Designing a minibinder against a DUF7668 domain-containing protein

The target is a DUF7668 domain-containing protein from the Microgenomates group.

Target sequence: MDNQTFEQIKKATREVEIALVNGDYISVDSSARKSRLTGEEIKNAIDKYGGKLSLSPESTYNNIYTIEIENSNPKAWAVDLDLWTNGKLSDLTAQLTVVAEERGFIGLIDDIHVL

Starting binder sequence: QLPPSEPYGILAGYDPEKESAEGLFNRVKKFLEERGLEEFIPFWKKRVEHVVKKMRERAERKKQ

Co-folded model of the target and the binder:
């Protein structure tokens, strides 16, 4: 994967993380995309885990788990973002699909659960 | 076309001490086959392998 593509994937993932940390569940609602989560489902999963989401350190993005989704059009990748609560790494993971749309890459939350 | 997201519910809470990697994958594979989604089996194989690796590493740390 070229560096420019990876930077766009990280940017889209970072935008999702920021929205979650700010409690902006409207902006991350992905339910229009084939059985993906509503903002309410996302909020409930985070609330059930407990604690307060906090931003991950930038080093998290250096080695973020990413795999290309073959035959996707537009191109897409699966991304696992380990979430932080109360300033500490948690067991909670956001599993995203990042899609290369014409206006920019967007991150869709597929699930949030303990791994 | 994007893969379905429902199998993430199967992966949730996977315990490597109670179920083999093959067992987890077979549950995901069966879900896909029952719904005519066989084209996504290779993608979900990669996802299962990642989860199994992650949870085995977590289990090993707890033994130390």
């Amino acid at each position: 994967m070229d560096n420019q593509t990876f930077e766009q994937i990280k940017k889209a993932t970072r935008e999702v993380e920021i929205a979650l940390v700010n409690g902006d569940y409207i902006s991350v609602d992905s339910s229009a995309r084939k059985s993906r989560l509503t903002g309410e489902e996302i909020k409930n999963a985070i609330d059930k885990y407990g604690g307060k989401l906090s931003l991950s350190p930038e080093s998290t993005y250096n080695n973020i788990y990413t795999i290309e989704i073959e035959n996707s059009n537009p191109k897409a990748w699966a991304v696992d973002l380990d979430l932080w609560t109360n300033g500490k790494l948690s067991d909670l993971t956001a599993q995203l699909t990042v899609v290369a749309e014409e206006r920019g890459f967007i991150g869709l939350i597929d699930d949030i659960h303990v791994l | 076309q994007l893969p379905p997201s429902e199998p993430y519910g199967i992966l949730a809470g996977y315990d490597p001490e109670k179920e083999s990697a093959e067992g987890l994958f077979n549950r995901v594979k069966k879900f896909l086959e029952e719904r005519g989604l066989e084209e996504f089996i290779p993608f979900w194989k990669k996802r299962v392998e990642h989860v199994v690796k992650k949870m085995r590493e977590r289990a090993e740390r707890k033994k130390q």

Nothing here was measured by experiment; all structures and effects on binding are computational predictions.

Round 1 checks H50->L in silico, and it looks like a downgrade. On the binder's third helix, H50 rests against target Y65 and hydrogen-bonds to target D80. Leucine keeps the packing but cannot form the bond. Although binder K54 gains a salt bridge to D80, the result suggests that this site needs more than a hydrophobic contact.

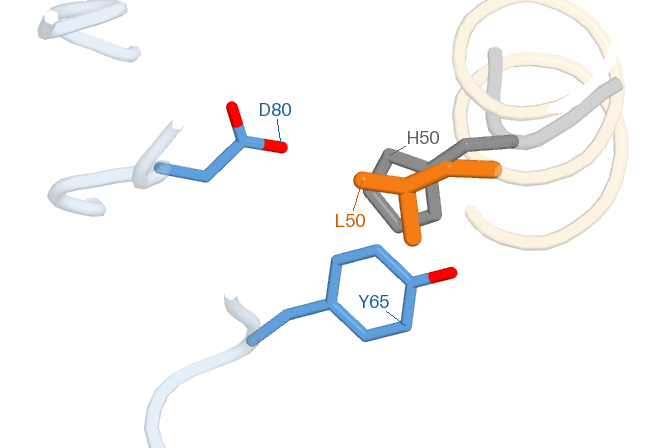
H50->L beside target Y65 and D80, with the old side chain in gray, the new one in orange and target residues in blue. Only one of the repeated predictions is pictured each time, with dashes for its possible hydrogen bonds; the text counts only contacts that most of the models share.

In round 2, given E6->Q/H50->W, binding is predicted to drop. Tryptophan preserves both the packing on target Y65 and the hydrogen bond to target D80, while Q6, on the first helix, loses glutamate's hydrogen bond to target S35. Either that loss or the larger ring could be responsible.

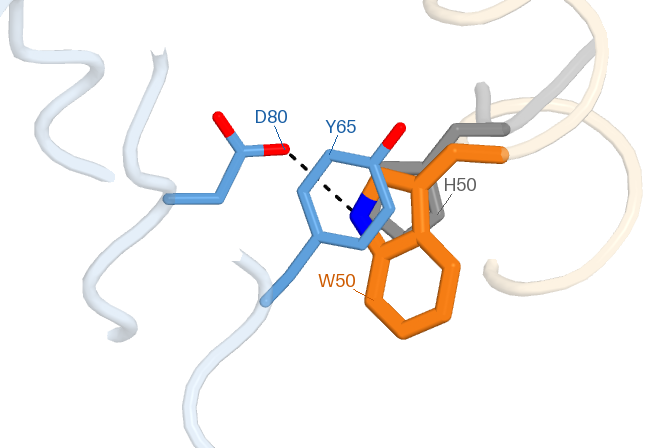
H50->W with target Y65 and D80.

Predicted binding for the round 3 variant, G13->S/F43->Y, seems level with the parent, the best design so far. Tyrosine covers the same hydrophobic patch as phenylalanine, formed by target I67, I69 and A78, and its hydroxyl finds no partner. S13 makes no lasting contact. Gains and losses elsewhere may cancel, and the parent is kept.

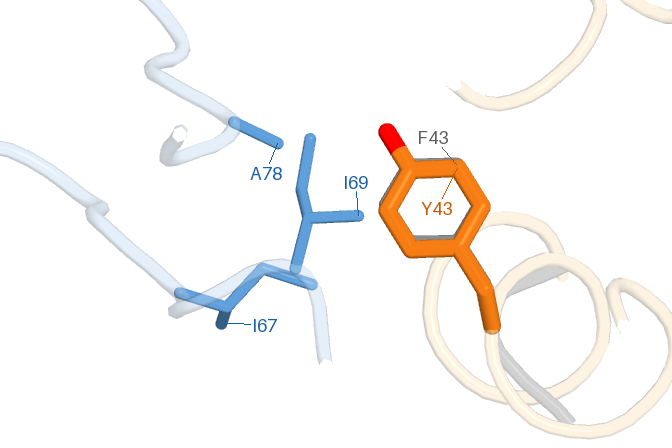
F43->Y with target I67, I69 and A78.

Round 4 models Q1->N/A12->G, which looks like a large downgrade. The variant cannot be placed reliably on the target. In the parent, Q1 only grazes the target's N71 to N73 loop, whereas A12 lies against target H113. Glycine removes that methyl group and tends to loosen helices, a plausible but untested cause.

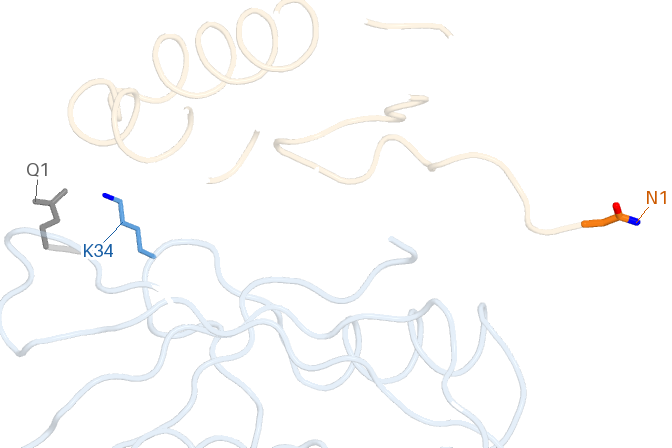
Q1->N near target K34, with the variant laid onto the parent's pose.

With G9->R/W44->F in round 5, predicted binding rises. G9 hardly reaches target D111, but arginine extends from the first helix to pack against it and form a salt bridge. Neither residue at position 44 holds a target contact. Nearby, binder S5 and E6 lose their hydrogen bonds to target S35, and S5 turns to target R36. The new charge pair is the likeliest benefit, though it is not isolated. Both changes enter the parent.

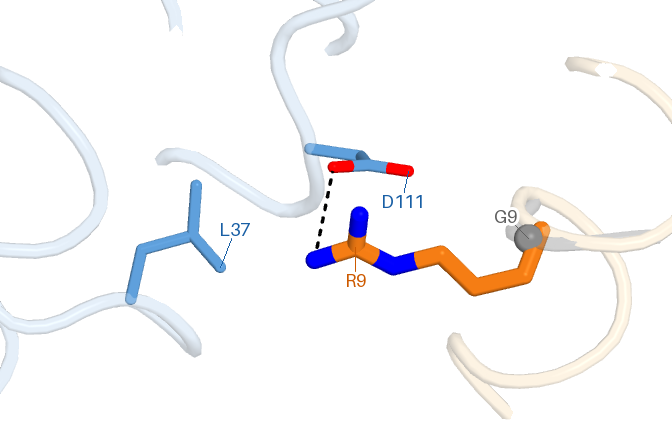
G9->R with target L37 and D111.

In round 6, P3->W/H50->R/K54->V seems to bind far more weakly than the parent in the model. W3 retains the N-terminal loop's contacts with target R36 and I69 and adds T97, while R50 forms a salt bridge with target D80. Valine, however, gives up K54's salt bridge to target D82 and hydrogen bond to target T93. Removing lysine from this acidic region may be costly, as may crowding by tryptophan.

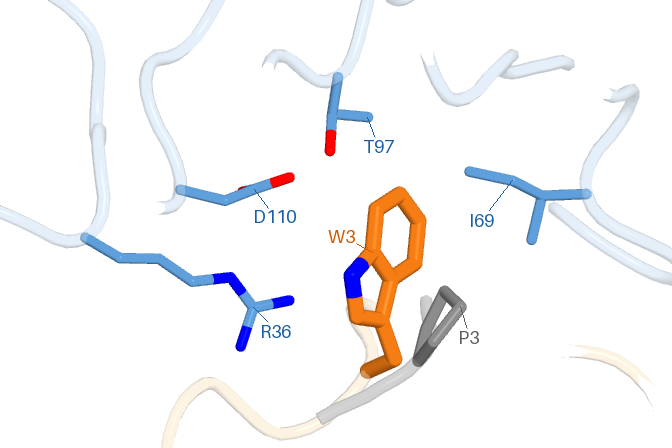
P3->W with target R36, I69, T97 and D110.

Round 7 evaluates L2->G/P3->A computationally, and it appears to be a downgrade. A3 keeps the backbone hydrogen bond to target R36 and the contact with target I69, but G2 loses leucine's packing on target T97. Both changes also make the loop more flexible, which may raise the cost of ordering it against the target.

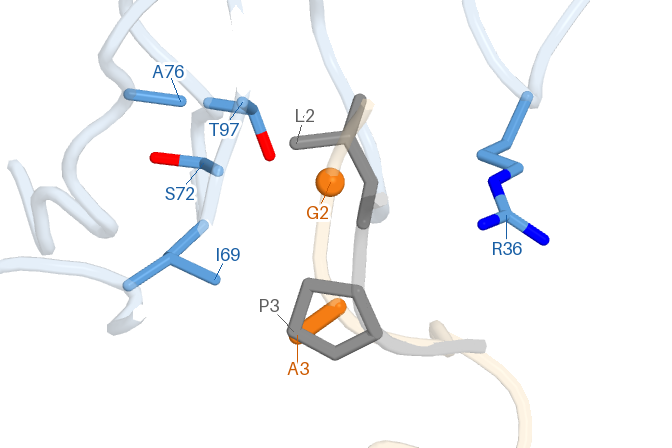
L2->G/P3->A with target R36, I69, S72, A76 and T97.

Binding is expected to fall with R9->N/H50->N in round 8. N50 still contacts target Y65 and hydrogen-bonds to target D80. The short, neutral N9 loses target D111 altogether, consistent with a need for length and positive charge there, although the change at position 50 may contribute.

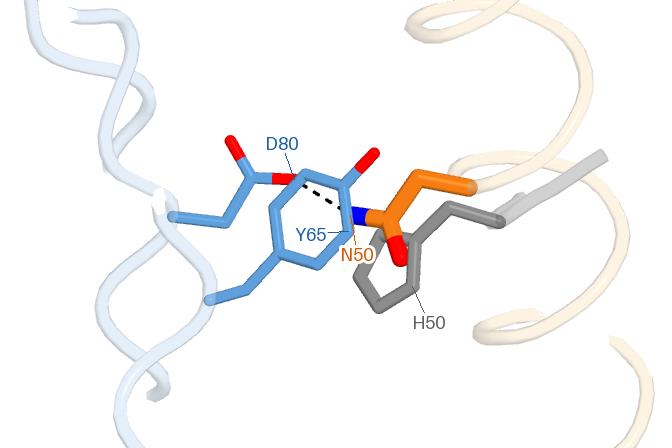
H50->N with target Y65 and D80.

For A12->F in round 9, computed binding strength is far below the parent's. Phenylalanine extends alanine's contact with target H113 to D111 and L115, while binder R9 stops packing on D111. Because the change is made alone, the penalty belongs to it. The ring probably crowds a place where the helix lies close to the target, so extra contact need not mean a better fit.

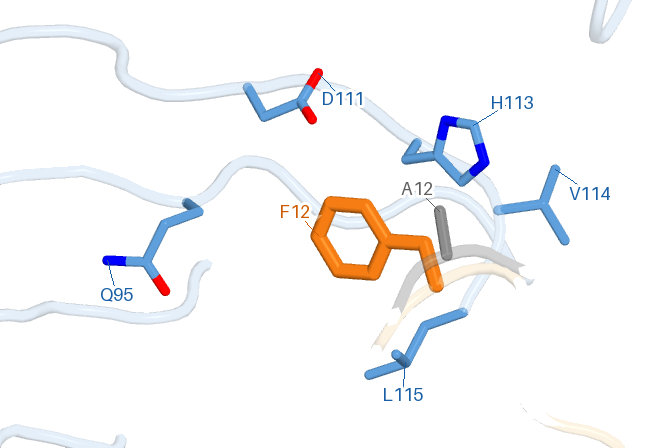
A12->F with target Q95, D111, H113, V114 and L115.

Round 10 tests S5->A/P42->S/R47->Q in silico, and it looks like an upgrade. A5 trades serine's hydrogen bond to target R36 for a backbone bond to target S35, and nestles against S35, R36 and D110. Binder R9 gains hydrogen bonds to the target backbone at S35 and D110, suggesting a better-seated first helix. On the third helix, Q47 hydrogen-bonds to target Y65 in place of arginine's contacts with target I67 and D80, and S42 has no stable contact. All three changes are carried forward and share the credit.

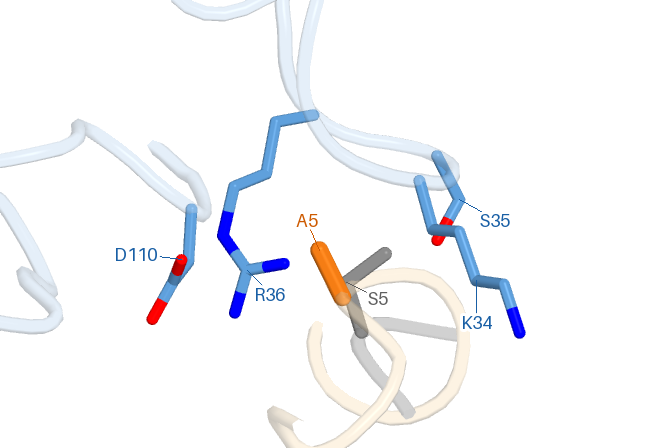
S5->A with target K34, S35, R36 and D110.

Given P3->W/E6->T in round 11, predicted binding drops sharply. W3 again keeps proline's contacts, but T6 no longer touches target S35, and binder A5 loses its backbone bond to that residue. Tryptophan at position 3 has now appeared in two much poorer variants, which hints that its bulk disturbs the start of the first helix.

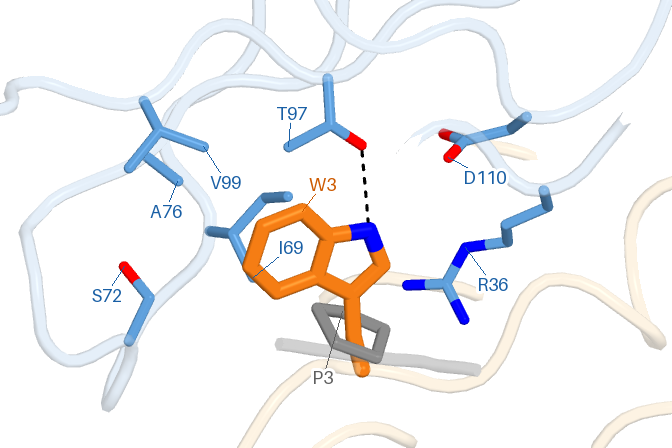
P3->W with target R36, I69, S72, A76, T97, V99 and D110.

Modelled binding for E6->Q/M55->S in round 12 seems about equal to the parent's. Here Q6 both packs on target S35 and hydrogen-bonds to it, so position 6 apparently need not be charged. S55 loses methionine's packing on target L115, a contact that is either dispensable or offset by that gain. Neither change is kept.

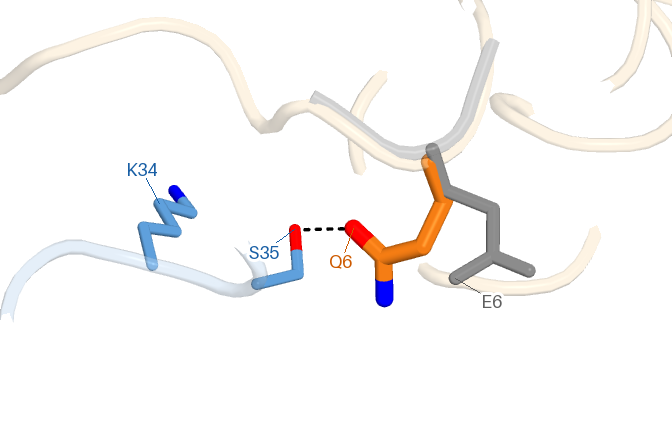
E6->Q with target K34 and S35.

Round 13 models A5->K/K46->I/K54->E, which appears to be a major downgrade. The binder shifts on the target. Of alanine's partners, K5 keeps only target D110, and I46 forfeits a salt bridge to target E70. E54 loses the salt bridges to target D80 and D82 and ends up near target E68, another negative charge. Repulsion on the third helix and crowding on the first could both contribute.

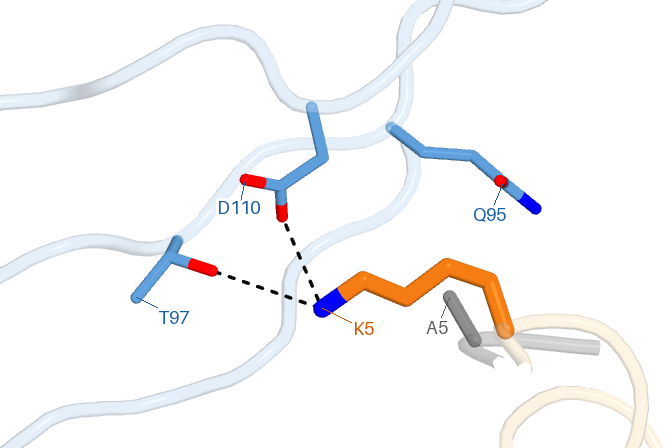
A5->K with target Q95, T97 and D110, with the old binder laid onto the new pose.

In round 14, with Q1->A/M55->Q/R58->E, binding is predicted to fall steeply. No dependable binding position emerges. In the parent, R58 forms a salt bridge with target D91 and a hydrogen bond to the backbone of target L115, the residue M55 rests on. Glutamate would face D91 with a like charge, making it the main suspect among the three.

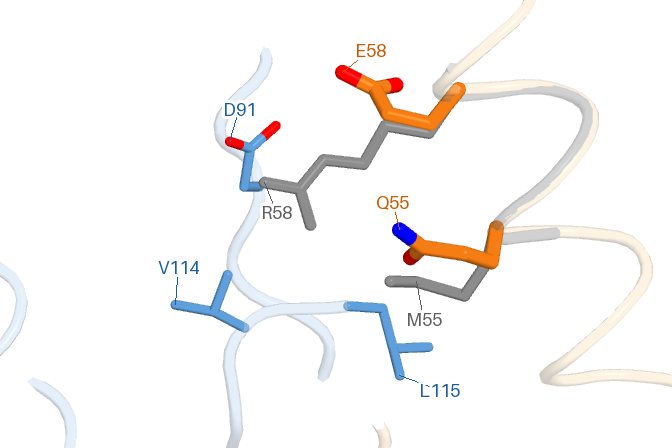
M55->Q/R58->E with target D91, V114 and L115, with the variant laid onto the parent's pose.

The round 15 variant, Y8->E/F43->V/K54->P, has much lower predicted binding than the parent. Its placement is also uncertain, so only the old contacts offer clues. E8 puts an acid where tyrosine packs on target Q95, D110 and D111. V43 offers less surface to target I69 and A78, and P54 removes lysine's salt bridges while probably distorting the helix.

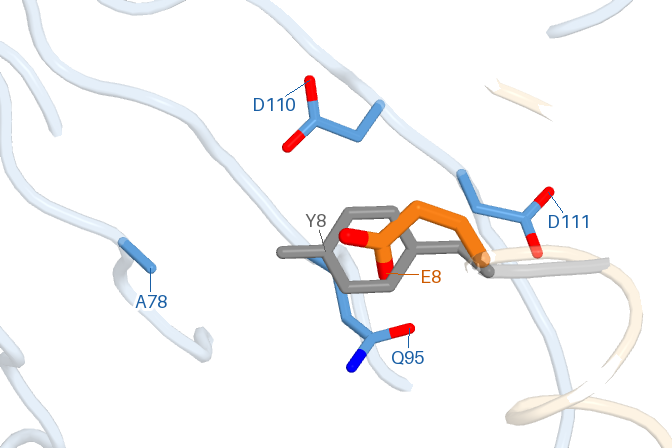
Y8->E with target A78, Q95, D110 and D111, with the variant laid onto the parent's pose.

Round 16 checks R9->I/A12->T/R58->K in silico, and it looks like a downgrade. T12 still touches target H113, and K58 keeps the bonds to target D91 and L115, though not arginine's packing. I9 loses the salt bridge to target D111 and the hydrogen bonds to the target backbone, and binder A5 loses its bond to target S35. This again points toward arginine at position 9.

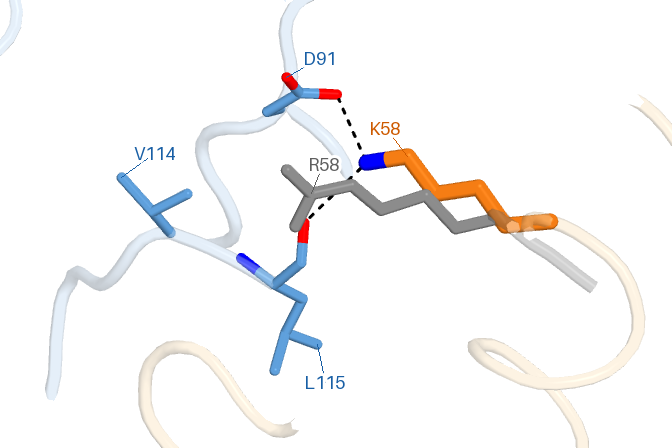
R58->K with target D91, V114 and L115.

Given E39->P alone in round 17, predicted binding rises. Glutamate has no stable target contact, whereas proline packs on target N71 and makes a backbone hydrogen bond to it. Neighboring binder F40 now settles against target I69, N71 and S72. Proline is well suited to the start of a helix and may shape this end of the third helix to meet the target loop. The change joins the parent.

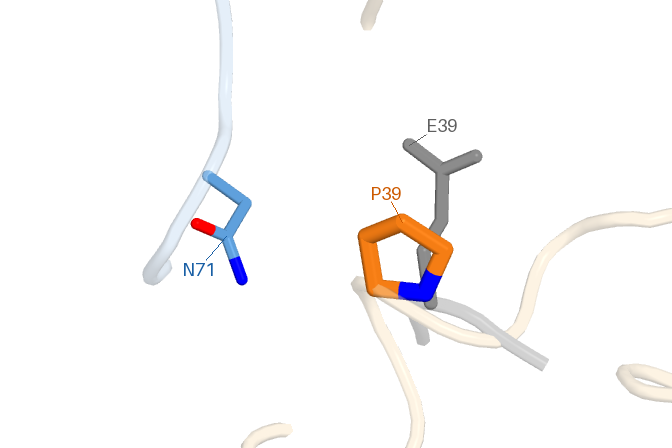
E39->P with target N71.

In round 18, computed binding for K30->R/K62->E seems level with the parent. Position 30, on the second helix, stays clear of the target. E62 loses lysine's salt bridge to target D91, suggesting that this pairing near the binder's C-terminus matters little. The parent stays as it is.

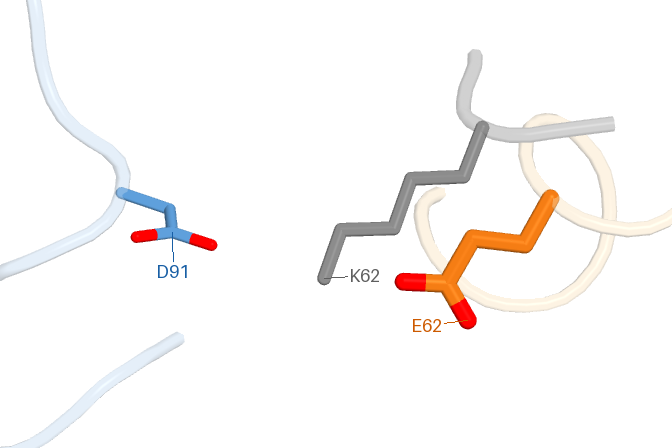
K62->E with target D91.

Round 19 models Q1->K/R9->N/Q47->F, which looks like a large downgrade. K1 retains the backbone hydrogen bond to target N73. F47 replaces the hydrogen bond to target Y65 with packing on target Y65, A78 and Q95. N9 loses arginine's salt bridge and hydrogen bonds, and binder A5 and F40 also lose contacts. The change at position 9 is again a likely cause, though the ring at 47 may add to the cost.

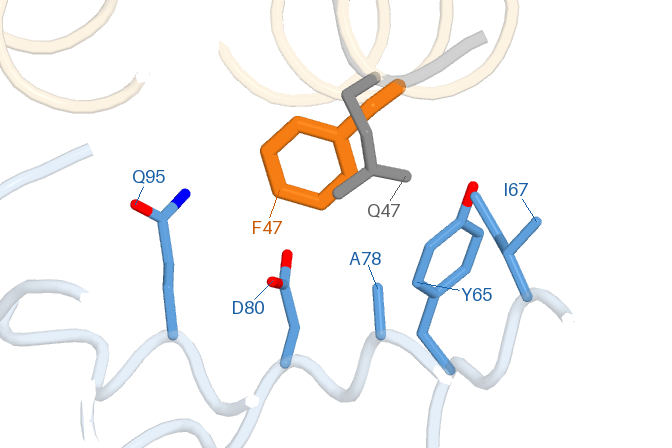
Q47->F with target Y65, I67, A78, D80 and Q95.

The best design is the parent from round 17, carrying S5->A/G9->R/E39->P/P42->S/W44->F/R47->Q. It is predicted to bind far better than the starting design, with a confidently modelled interface.

Final binder sequence: QLPPAEPYRILAGYDPEKESAEGLFNRVKKFLEERGLEPFISFFKKQVEHVVKKMRERAERKKQ

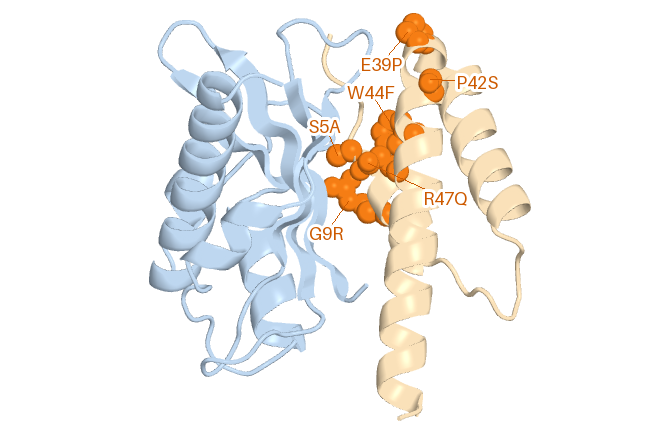
The final complex, with the target in pale blue, the binder in pale orange and side chains that differ from the start as orange spheres.

For this target, the predictions favor a first helix that lies close to the surface. Alanine suits binder position 5, against target S35 and R36, and position 12, against target H113. Between them, Y8 covers target Q95, D110 and D111, and a long, positive R9 pairs with D111 and bonds to the target backbone. Ahead of this helix, L2 and P3 are best retained.

On the third helix, the predictions favor proline at binder position 39 beside target N71, and aromatic rings at 40 and 43 around target I69, with tyrosine apparently tolerated at 43. Q47 and H50 supply hydrogen bonds to target Y65 and D80, while the positive K46, K54 and R58 meet target E70, D80, D82 and D91. Binder positions 30, 55 and 62 seem more forgiving.

The predictions disfavor bulk at binder positions 3, 5 and 12, glycine at 2 or 12, loss of arginine at 9, leucine at 50, and acids at 8, 54 or 58. Only the effects of H50->L, A12->F and E39->P are isolated; the other preferences are inferred from combined changes and modelled contacts.